Mutating a nanobody against a phenylalanine-tRNA ligase domain

The target was the B5 domain of the phenylalanine-tRNA ligase beta subunit from Methanocella arvoryzae.

Target sequence: FNVRNIDIEVDYVNRVLGLELTAPDIKALLERMGFKVAETGSDYLIVEVPPYRADILHKRDVVDDVGRAFGYNNITP

Starting nanobody, numbered sequentially along the chain: QLQLQESGPGLVKPSETLSLTCTVSGGSISRGGDDWGWIRQPPGKGLEWIGHIFYSGRARYNPSLENRVTISVDTSKNQFSLKLSSVTAADTAVYYCARDPDDFYEGVYVDYRGQGTLVTVSS

Here is the predicted structure of the unmutated complex.
């Protein structure tokens, strides 16, 4: 049973969510949602996804959780 | 709209280097945050993630292949490439280039992929 790492750039997160978050901002939001951030660069993060998160199938699913942590009703039109 | 097209030799001799190019049209390889990568499907098996590269040149590879694989980007041609060295018959597969491929415990997810190209490793 292997822990999966997902490689996500800050530009991807911001493009998907329509936001201007920094890598530290994104790390804090992911940690609130139960992810471990194995590595943080200025423009990327390596995110460790626990195997019990069967709903995380793609880096976009990780970014959706960033959006949820940012705001519960923050739905981008 | 976005289209990815694999190209390269369909037959490679054992011990040689498999070399493929992906041409991207209907979108820019330079769009920040996208990763561009390669997946493959050996005959009768599931999809296998090979690796990906970002516009910046930062790349990551499947640990089982990382000693033999290089992915490169050529932004002037809107292309990225795969080189897999020291091939054997086990490397025979349909190879796909893809945008935002991810390696999952139970398989491979892709956002967009090409039609695939069969590469056979044979004497």
């Amino acid at each position: 049973f292997n822990v999966r790492n997902i490689d996500i750039e800050v530009d991807y997160v911001n493009r998907v969510l329509g936001l201007e978050l920094t890598a530290p901002d994104i790390k804090a939001l992911l940690e609130r949602m139960g992810f471990k951030v194995a590595e943080t660069g200025s423009d990327y993060l390596i995110v460790e996804v626990p195997p019990y998160r069967a709903d995380i199938l793609h880096k976009r699913d990780v970014v959706d959780d960033v959006g949820r942590a940012f705001g519960y009703n923050n739905i981008t039109p | 709209q976005l289209q990815l097209q694999e190209s390269g030799p369909g037959l490679v001799k054992p011990s040689e280097t498999l070399s493929l190019t992906c041409t991207v049209s209907g979108g820019s390889i330079s769009r920040g945050g996208d990763d561009w990568g390669w997946i493959r499907q050996p005959p009768g098996k599931g999809l296998e993630w090979i690796g990906h590269i970002f516009y910046s040149g930062r790349a990551r590879y499947n640990p089982s292949l990382e000693n033999r694989v290089t992915i490169s980007v050529d932004t002037s041609k809107n292309q990225f490439s795969l080189k897999l060295s020291s091939v054997t018959a086990a490397d025979t597969a349909v190879y796909y280039c893809a945008r935002d491929p991810d390696d999952f415990y139970e398989g491979v997810y892709v956002d967009y992929r090409g039609q695939g190209t069969l590469v056979t490793v044979s004497s």

All structures and changes in binding were predicted by computer, and none was measured.

The first mutant was Arg60Pro/Tyr109Leu. Binder Arg60 had formed a salt bridge with target Asp7 and touched Ile46, while binder Tyr109 lay against target His58. The pair was predicted to be very harmful, leaving no reliable binding pose. Losing both charge pairing and aromatic contact may explain this.

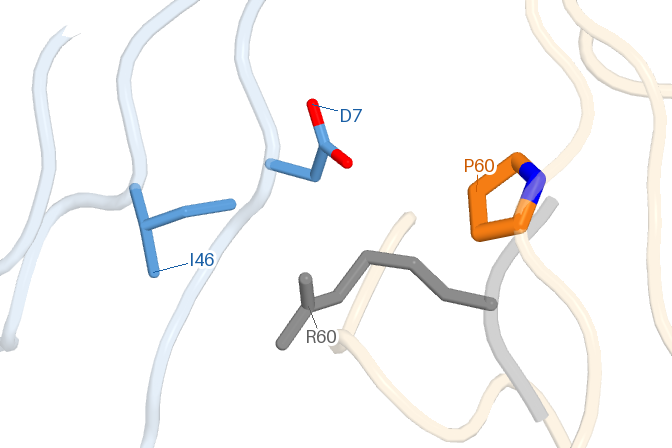
Arg60Pro beside target Asp7 and Ile46, with the old side chain gray, the new one orange and target residues blue. In every panel, a dashed line is a polar contact in that particular model; the description keeps to bonds found in a majority of the models.

Phe104Ser, also made from the starting design, replaced a ring touching target Arg4, Leu57 and His58. It was predicted to weaken binding. No clear pose emerged, probably because small, polar serine could not cover that surface.

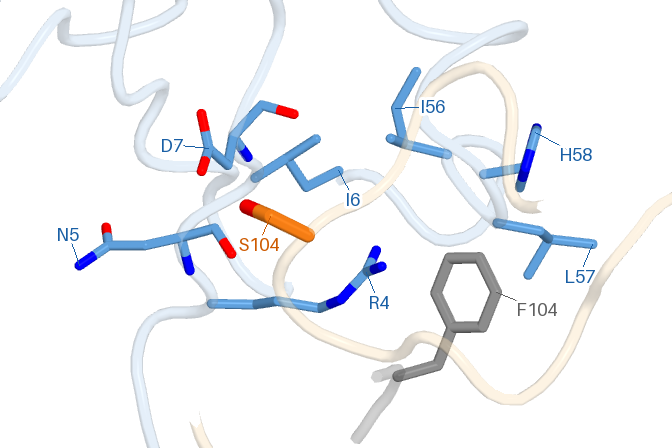
Phe104Ser laid onto the earlier pose, near target Arg4, Leu57 and His58.

Phe104Leu/Asp111Tyr changed the same ring and an aspartate that grazed the target's Arg60. It was predicted to be harmless but no better, and was not kept. Leucine contacted target Arg4 and Asn5, while the tyrosine found no lasting partner. Hydrophobic bulk apparently could stand in for the ring.

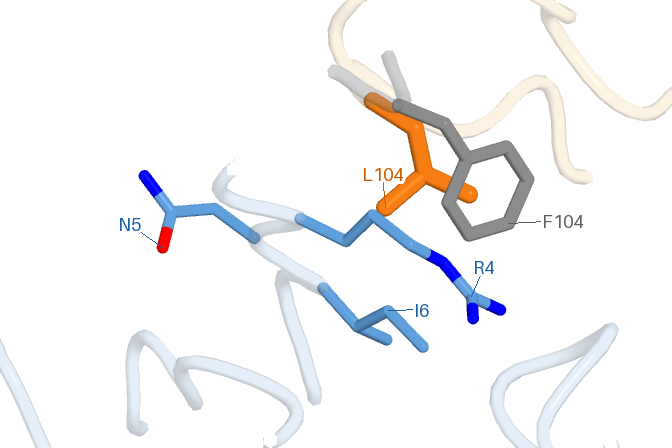
Phe104Leu near target Arg4, Asn5 and Ile6, with the old binder laid onto the new pose.

In Gly32Lys/Asp34Trp/Asp103Tyr, the first two positions had held target Arg15 by a backbone hydrogen bond and a salt bridge, and the third brushed target Arg4. The mutant was predicted to bind worse. Its placement was uncertain, but removing an acid and adding a lysine near an arginine was plausibly unfavorable.

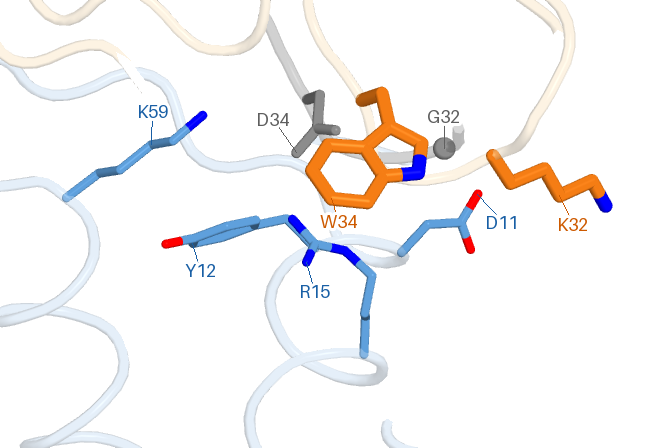
Asp34Trp and Gly32Lys near target Tyr12 and Arg15.

Asp34Trp/Asp102Thr/Phe104Met altered that same salt bridge, a hydrogen bond to the backbone of target Lys59, and the ring against target Leu57. Predicted binding weakened, with no dependable pose. Both mutants carrying Asp34Trp had thus lost ground, though neither isolated it.

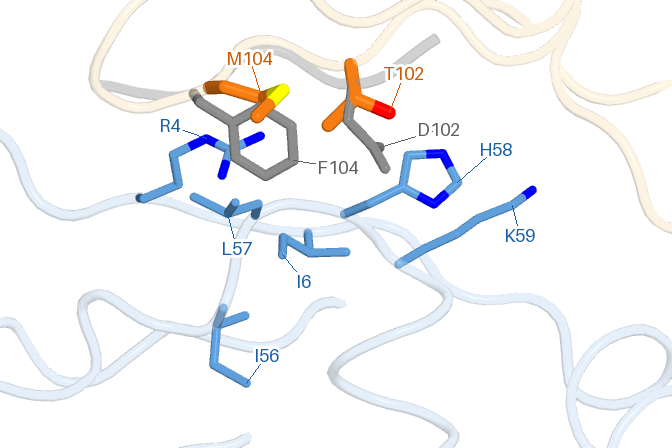
Phe104Met and Asp102Thr near target Leu57, His58 and Lys59.

Arg31Ser/Glu106Asp removed an arginine lying against target Arg15 and shortened a glutamate with no steady partner. This was predicted to be harmful, and the complex could not be modelled confidently. Contact between the arginines may have outweighed their repulsion.

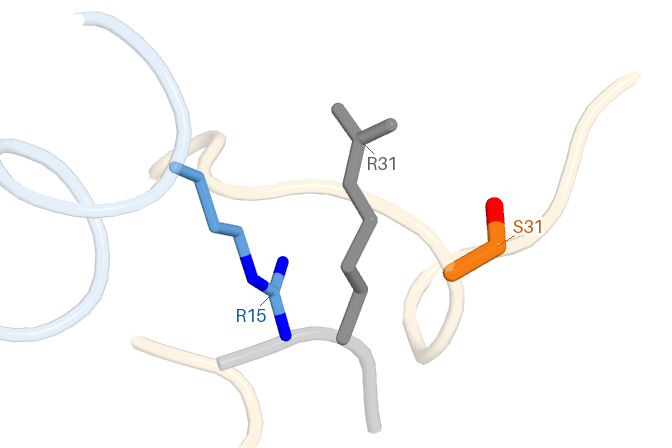
Arg31Ser beside target Arg15.

Asp102Gln replaced the acid bonded to the backbone of target Lys59 with a longer, neutral amide. It was predicted to strengthen binding and became the best design so far. Glutamine only grazed target Ile6, Asp7 and Lys59, and binder Gly33 lost its hydrogen bond to target Glu9. These contacts did not explain the gain, though removing negative charge near target Asp7 might.

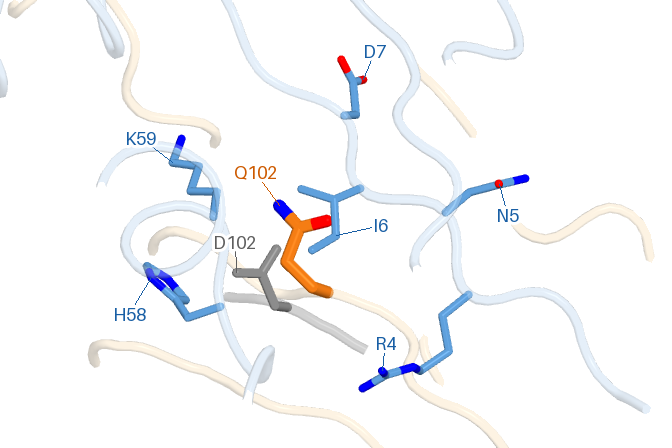
Asp102Gln near target Ile6, Asp7 and Lys59.

Phe54Lys/Tyr105Trp changed one ring resting on target Asp7 and Glu9 and another on target Asn2 and Arg4. Much weaker binding was predicted, with no trustworthy pose. Although lysine complements acids in charge, it may have lacked the flat surface this site needed.

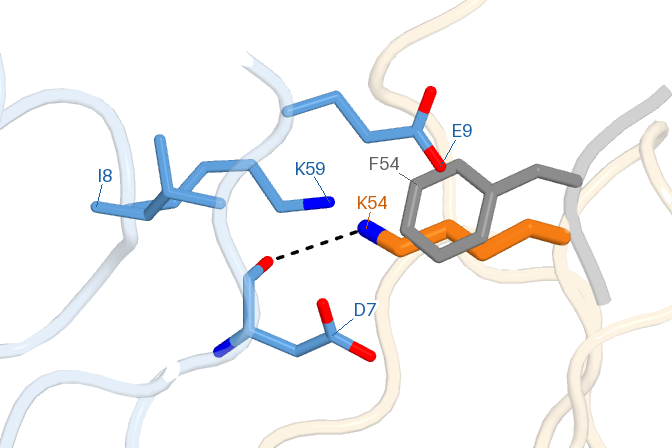
Phe54Lys near target Asp7, Glu9 and Lys59.

In Asp100Asn/Asp103Pro/Val110Glu, the first aspartate had touched target His58 and paired with Lys59, the second grazed target Asn5, and the valine had no stable contact. The combination was predicted to be helpful and became the best design so far. Asparagine hydrogen-bonded to target His58 and Lys59, glutamate brushed target His58, and binder Gly33 regained its bond to target Glu9. The proline joined binder Trp49 and Pro63 against target Phe1. This hydrophobic cluster may have contributed, but no mutation could be credited alone.

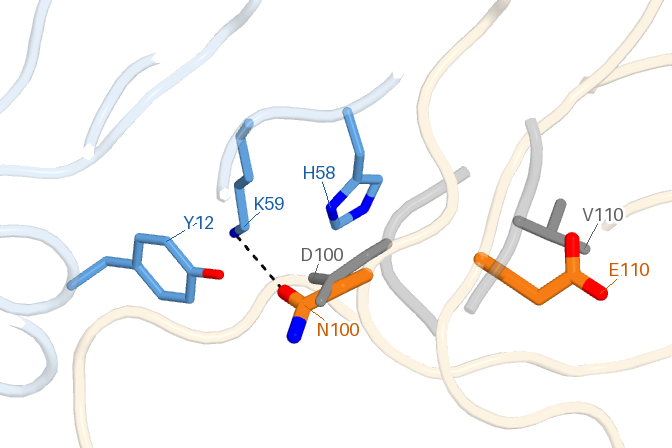
Asp100Asn and Val110Glu near target Tyr12, His58 and Lys59.

Phe54Val/Arg60Ser/Tyr105Phe altered the ring over target Asp7 and Glu9, a salt bridge to target Asp7 and a hydrogen bond to target Arg4. It was predicted to bind worse. In a shifted pose, valine retained only target Asp7, and the other new residues made no steady contact. Each trimmed side chain may have given up something useful.

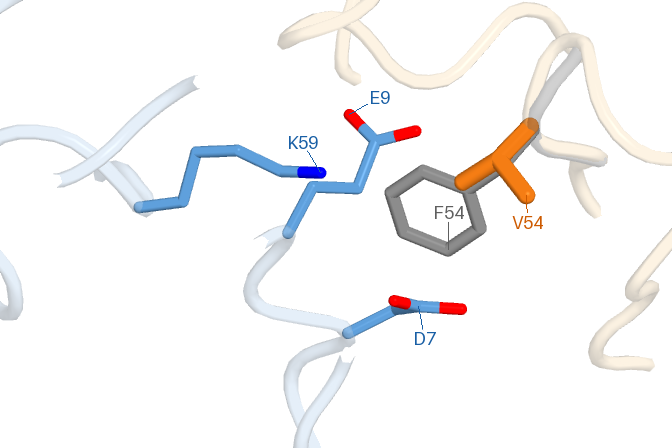
Phe54Val near target Asp7 and Glu9, with the old binder laid onto the new pose.

Arg31Tyr/Phe54Tyr/Pro103Tyr changed residues touching target Arg15, the Asp7 and Glu9 pair, and Phe1, respectively. The predicted effect was harmful. The tyrosines hydrogen-bonded to target Arg15, Asp11 and Lys59, but the pose moved, separating binder Asp34 from target Arg15 and binder Trp49 from target Phe1. The new bonds apparently did not repay those losses.

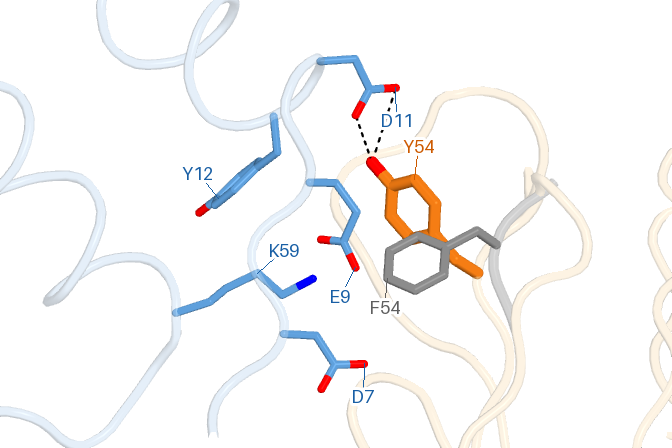
Phe54Tyr near target Asp7, Glu9 and Asp11.

Ser56Thr added a methyl group to a residue that just reached target Glu9. It was predicted to weaken binding greatly. Threonine made no lasting contact, binder Arg31 and Gly32 lost interactions with target Arg15, and binder Asp35 approached target Asp7 and Glu9. The branched side chain perhaps disturbed the neighboring loop, bringing like charges together.

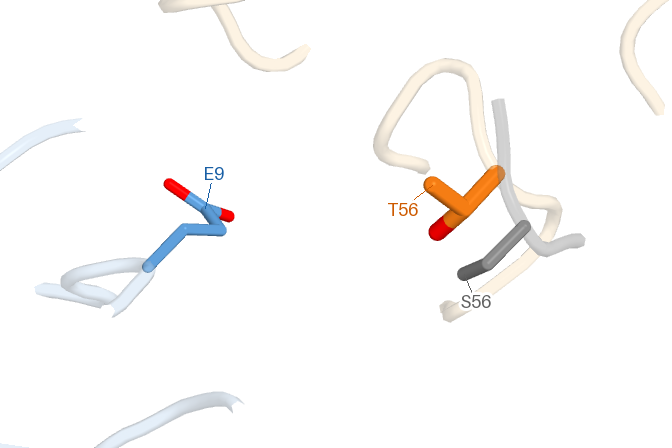
Ser56Thr beside target Glu9.

Asp34Gln/Phe54Lys/Tyr109His altered the salt bridge to target Arg15, the ring over target Asp7 and Glu9, and the contact with target His58. Far worse binding was predicted. No convincing pose remained, possibly because separate parts of the interface were disrupted together.

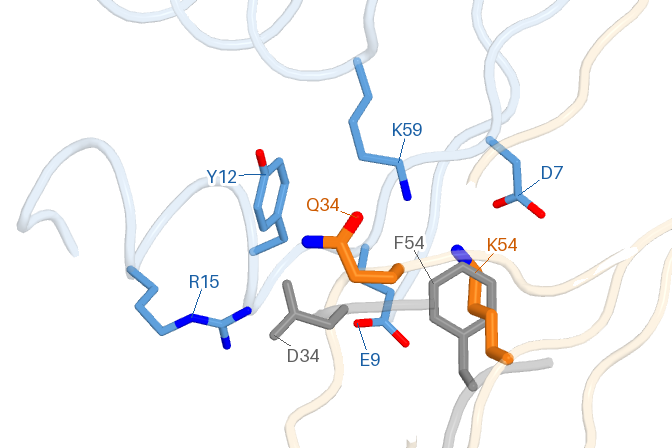
Phe54Lys and Asp34Gln near target Asp7, Glu9 and Arg15.

Gly33Thr/Arg58Phe replaced a glycine whose backbone bonded to target Glu9 and Lys59, and an arginine that bridged target Asp7 and Glu9 and touched Tyr44. It was predicted to be very harmful, and the pose was unresolved. Threonine may have strained the loop, and phenylalanine could not pair with acids.

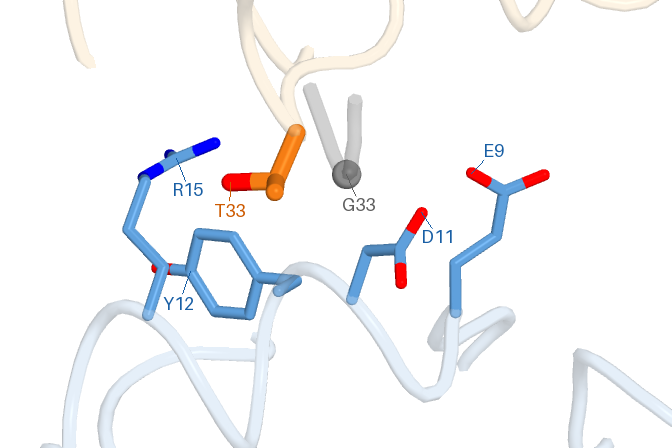
Gly33Thr laid onto the earlier pose, near target Glu9, Tyr12 and Arg15.

Phe104Tyr/Tyr105Arg changed residues that leaned on target Leu57 and hydrogen-bonded to target Arg4, respectively. Predicted binding was about unchanged, and the mutant was not kept. The new tyrosine still met target Leu57, while arginine skimmed target Val3 and Ala54, suggesting that the old hydrogen bond was dispensable.

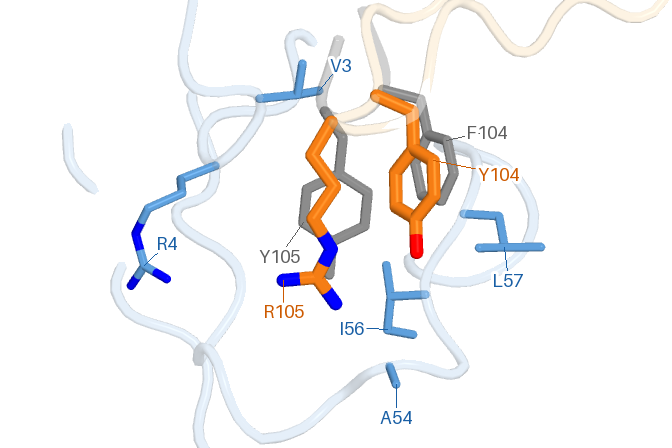
Phe104Tyr and Tyr105Arg near target Val3, Arg4 and Leu57.

In Arg31Gln/His52Arg/Phe104Glu, the old residues had contacted target Arg15, Asp7 and Leu57, respectively, with histidine supplying a hydrogen bond. The mutant was predicted to bind much worse and could not be placed reliably. A charge beside the target's leucine was one possible cause.

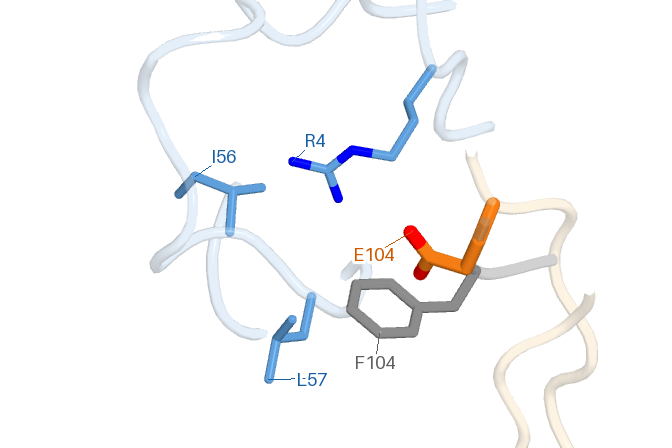
Phe104Glu near target Arg4, Ile56 and Leu57.

Pro101Val/Glu106Asp changed two residues in the binder's CDR3 loop that had no steady target contact. It was predicted to strengthen binding and became the best design so far. Neither new residue engaged the target, and binder His52 lost contact with target Asp7. However, binder Phe104 now reached target Ile6 and Val49, and binder Tyr105 paired backbones with target Val3. Removing proline perhaps let the loop settle better, though the two mutations were not separated.

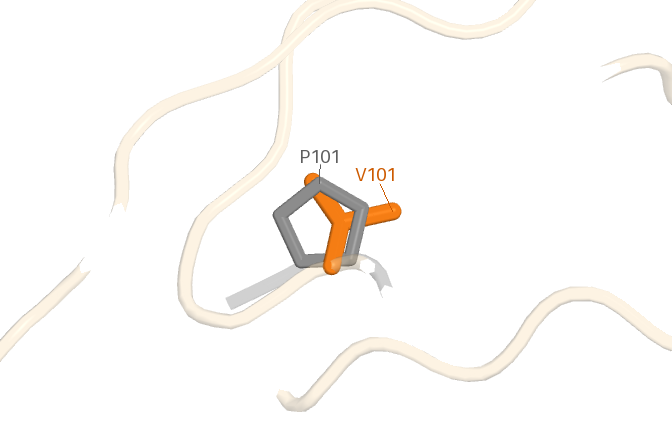
Pro101Val, with no target residue close enough to draw.

Phe54Asn/Glu110Asn replaced the ring over target Asp7 and Glu9 and the glutamate grazing target His58. A large loss of binding was predicted. Binder Asn54 hydrogen-bonded to target Glu9 and binder Asn110 had no steady partner, while the pose shifted and binder Arg31 and Gly32 lost their hold on target Arg15. A polar bond seemed a poor substitute for the ring.

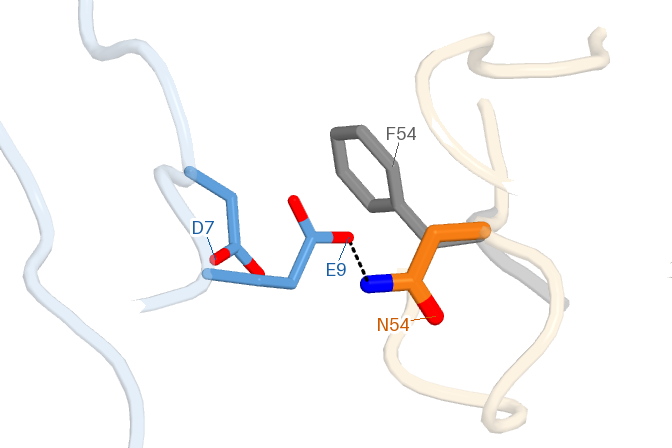
Phe54Asn near target Asp7 and Glu9, with the old binder laid onto the new pose.

The best design overall carried Asp100Asn/Pro101Val/Asp102Gln/Asp103Pro/Glu106Asp/Val110Glu, all in CDR3. It was predicted to bind far better than the starting nanobody, with a confidently modelled interface.

Final sequence: QLQLQESGPGLVKPSETLSLTCTVSGGSISRGGDDWGWIRQPPGKGLEWIGHIFYSGRARYNPSLENRVTISVDTSKNQFSLKLSSVTAADTAVYYCARNVQPFYDGVYEDYRGQGTLVTVSS

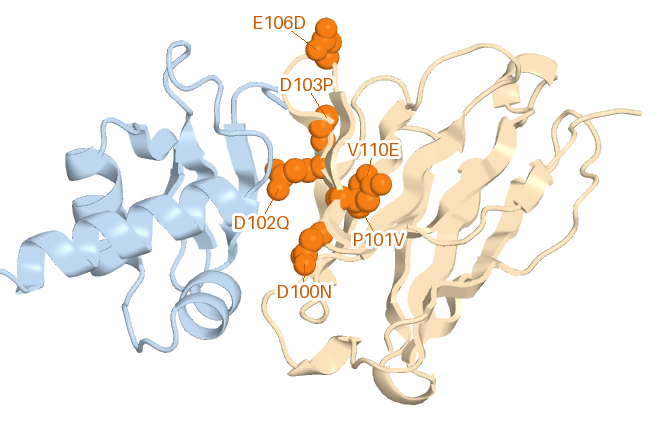
The final complex, with the target pale blue, the binder pale orange and side chains that differ from the start as orange spheres.

The predictions favored preserving the binder's first two loops. In CDR1, Arg31, Gly32 and acidic Asp34 held target Arg15, while binder Gly33 and Asp35 engaged target Lys59. In CDR2, aromatic Phe54 and positively charged Arg58 and Arg60 covered the target's acidic patch at Asp7 and Glu9.

In CDR3, they favored neutral amides at 100 and 102, proline at 103 against target Phe1, and a large, mostly hydrophobic residue at 104 near target Leu57, with binder Tyr109 retained against target His58. Much of this evidence came from combined mutations. They argued against serine or glutamate at 104, threonine at 56, replacing binder Phe54 or Asp34, and gaining hydrogen bonds at the cost of the established pose.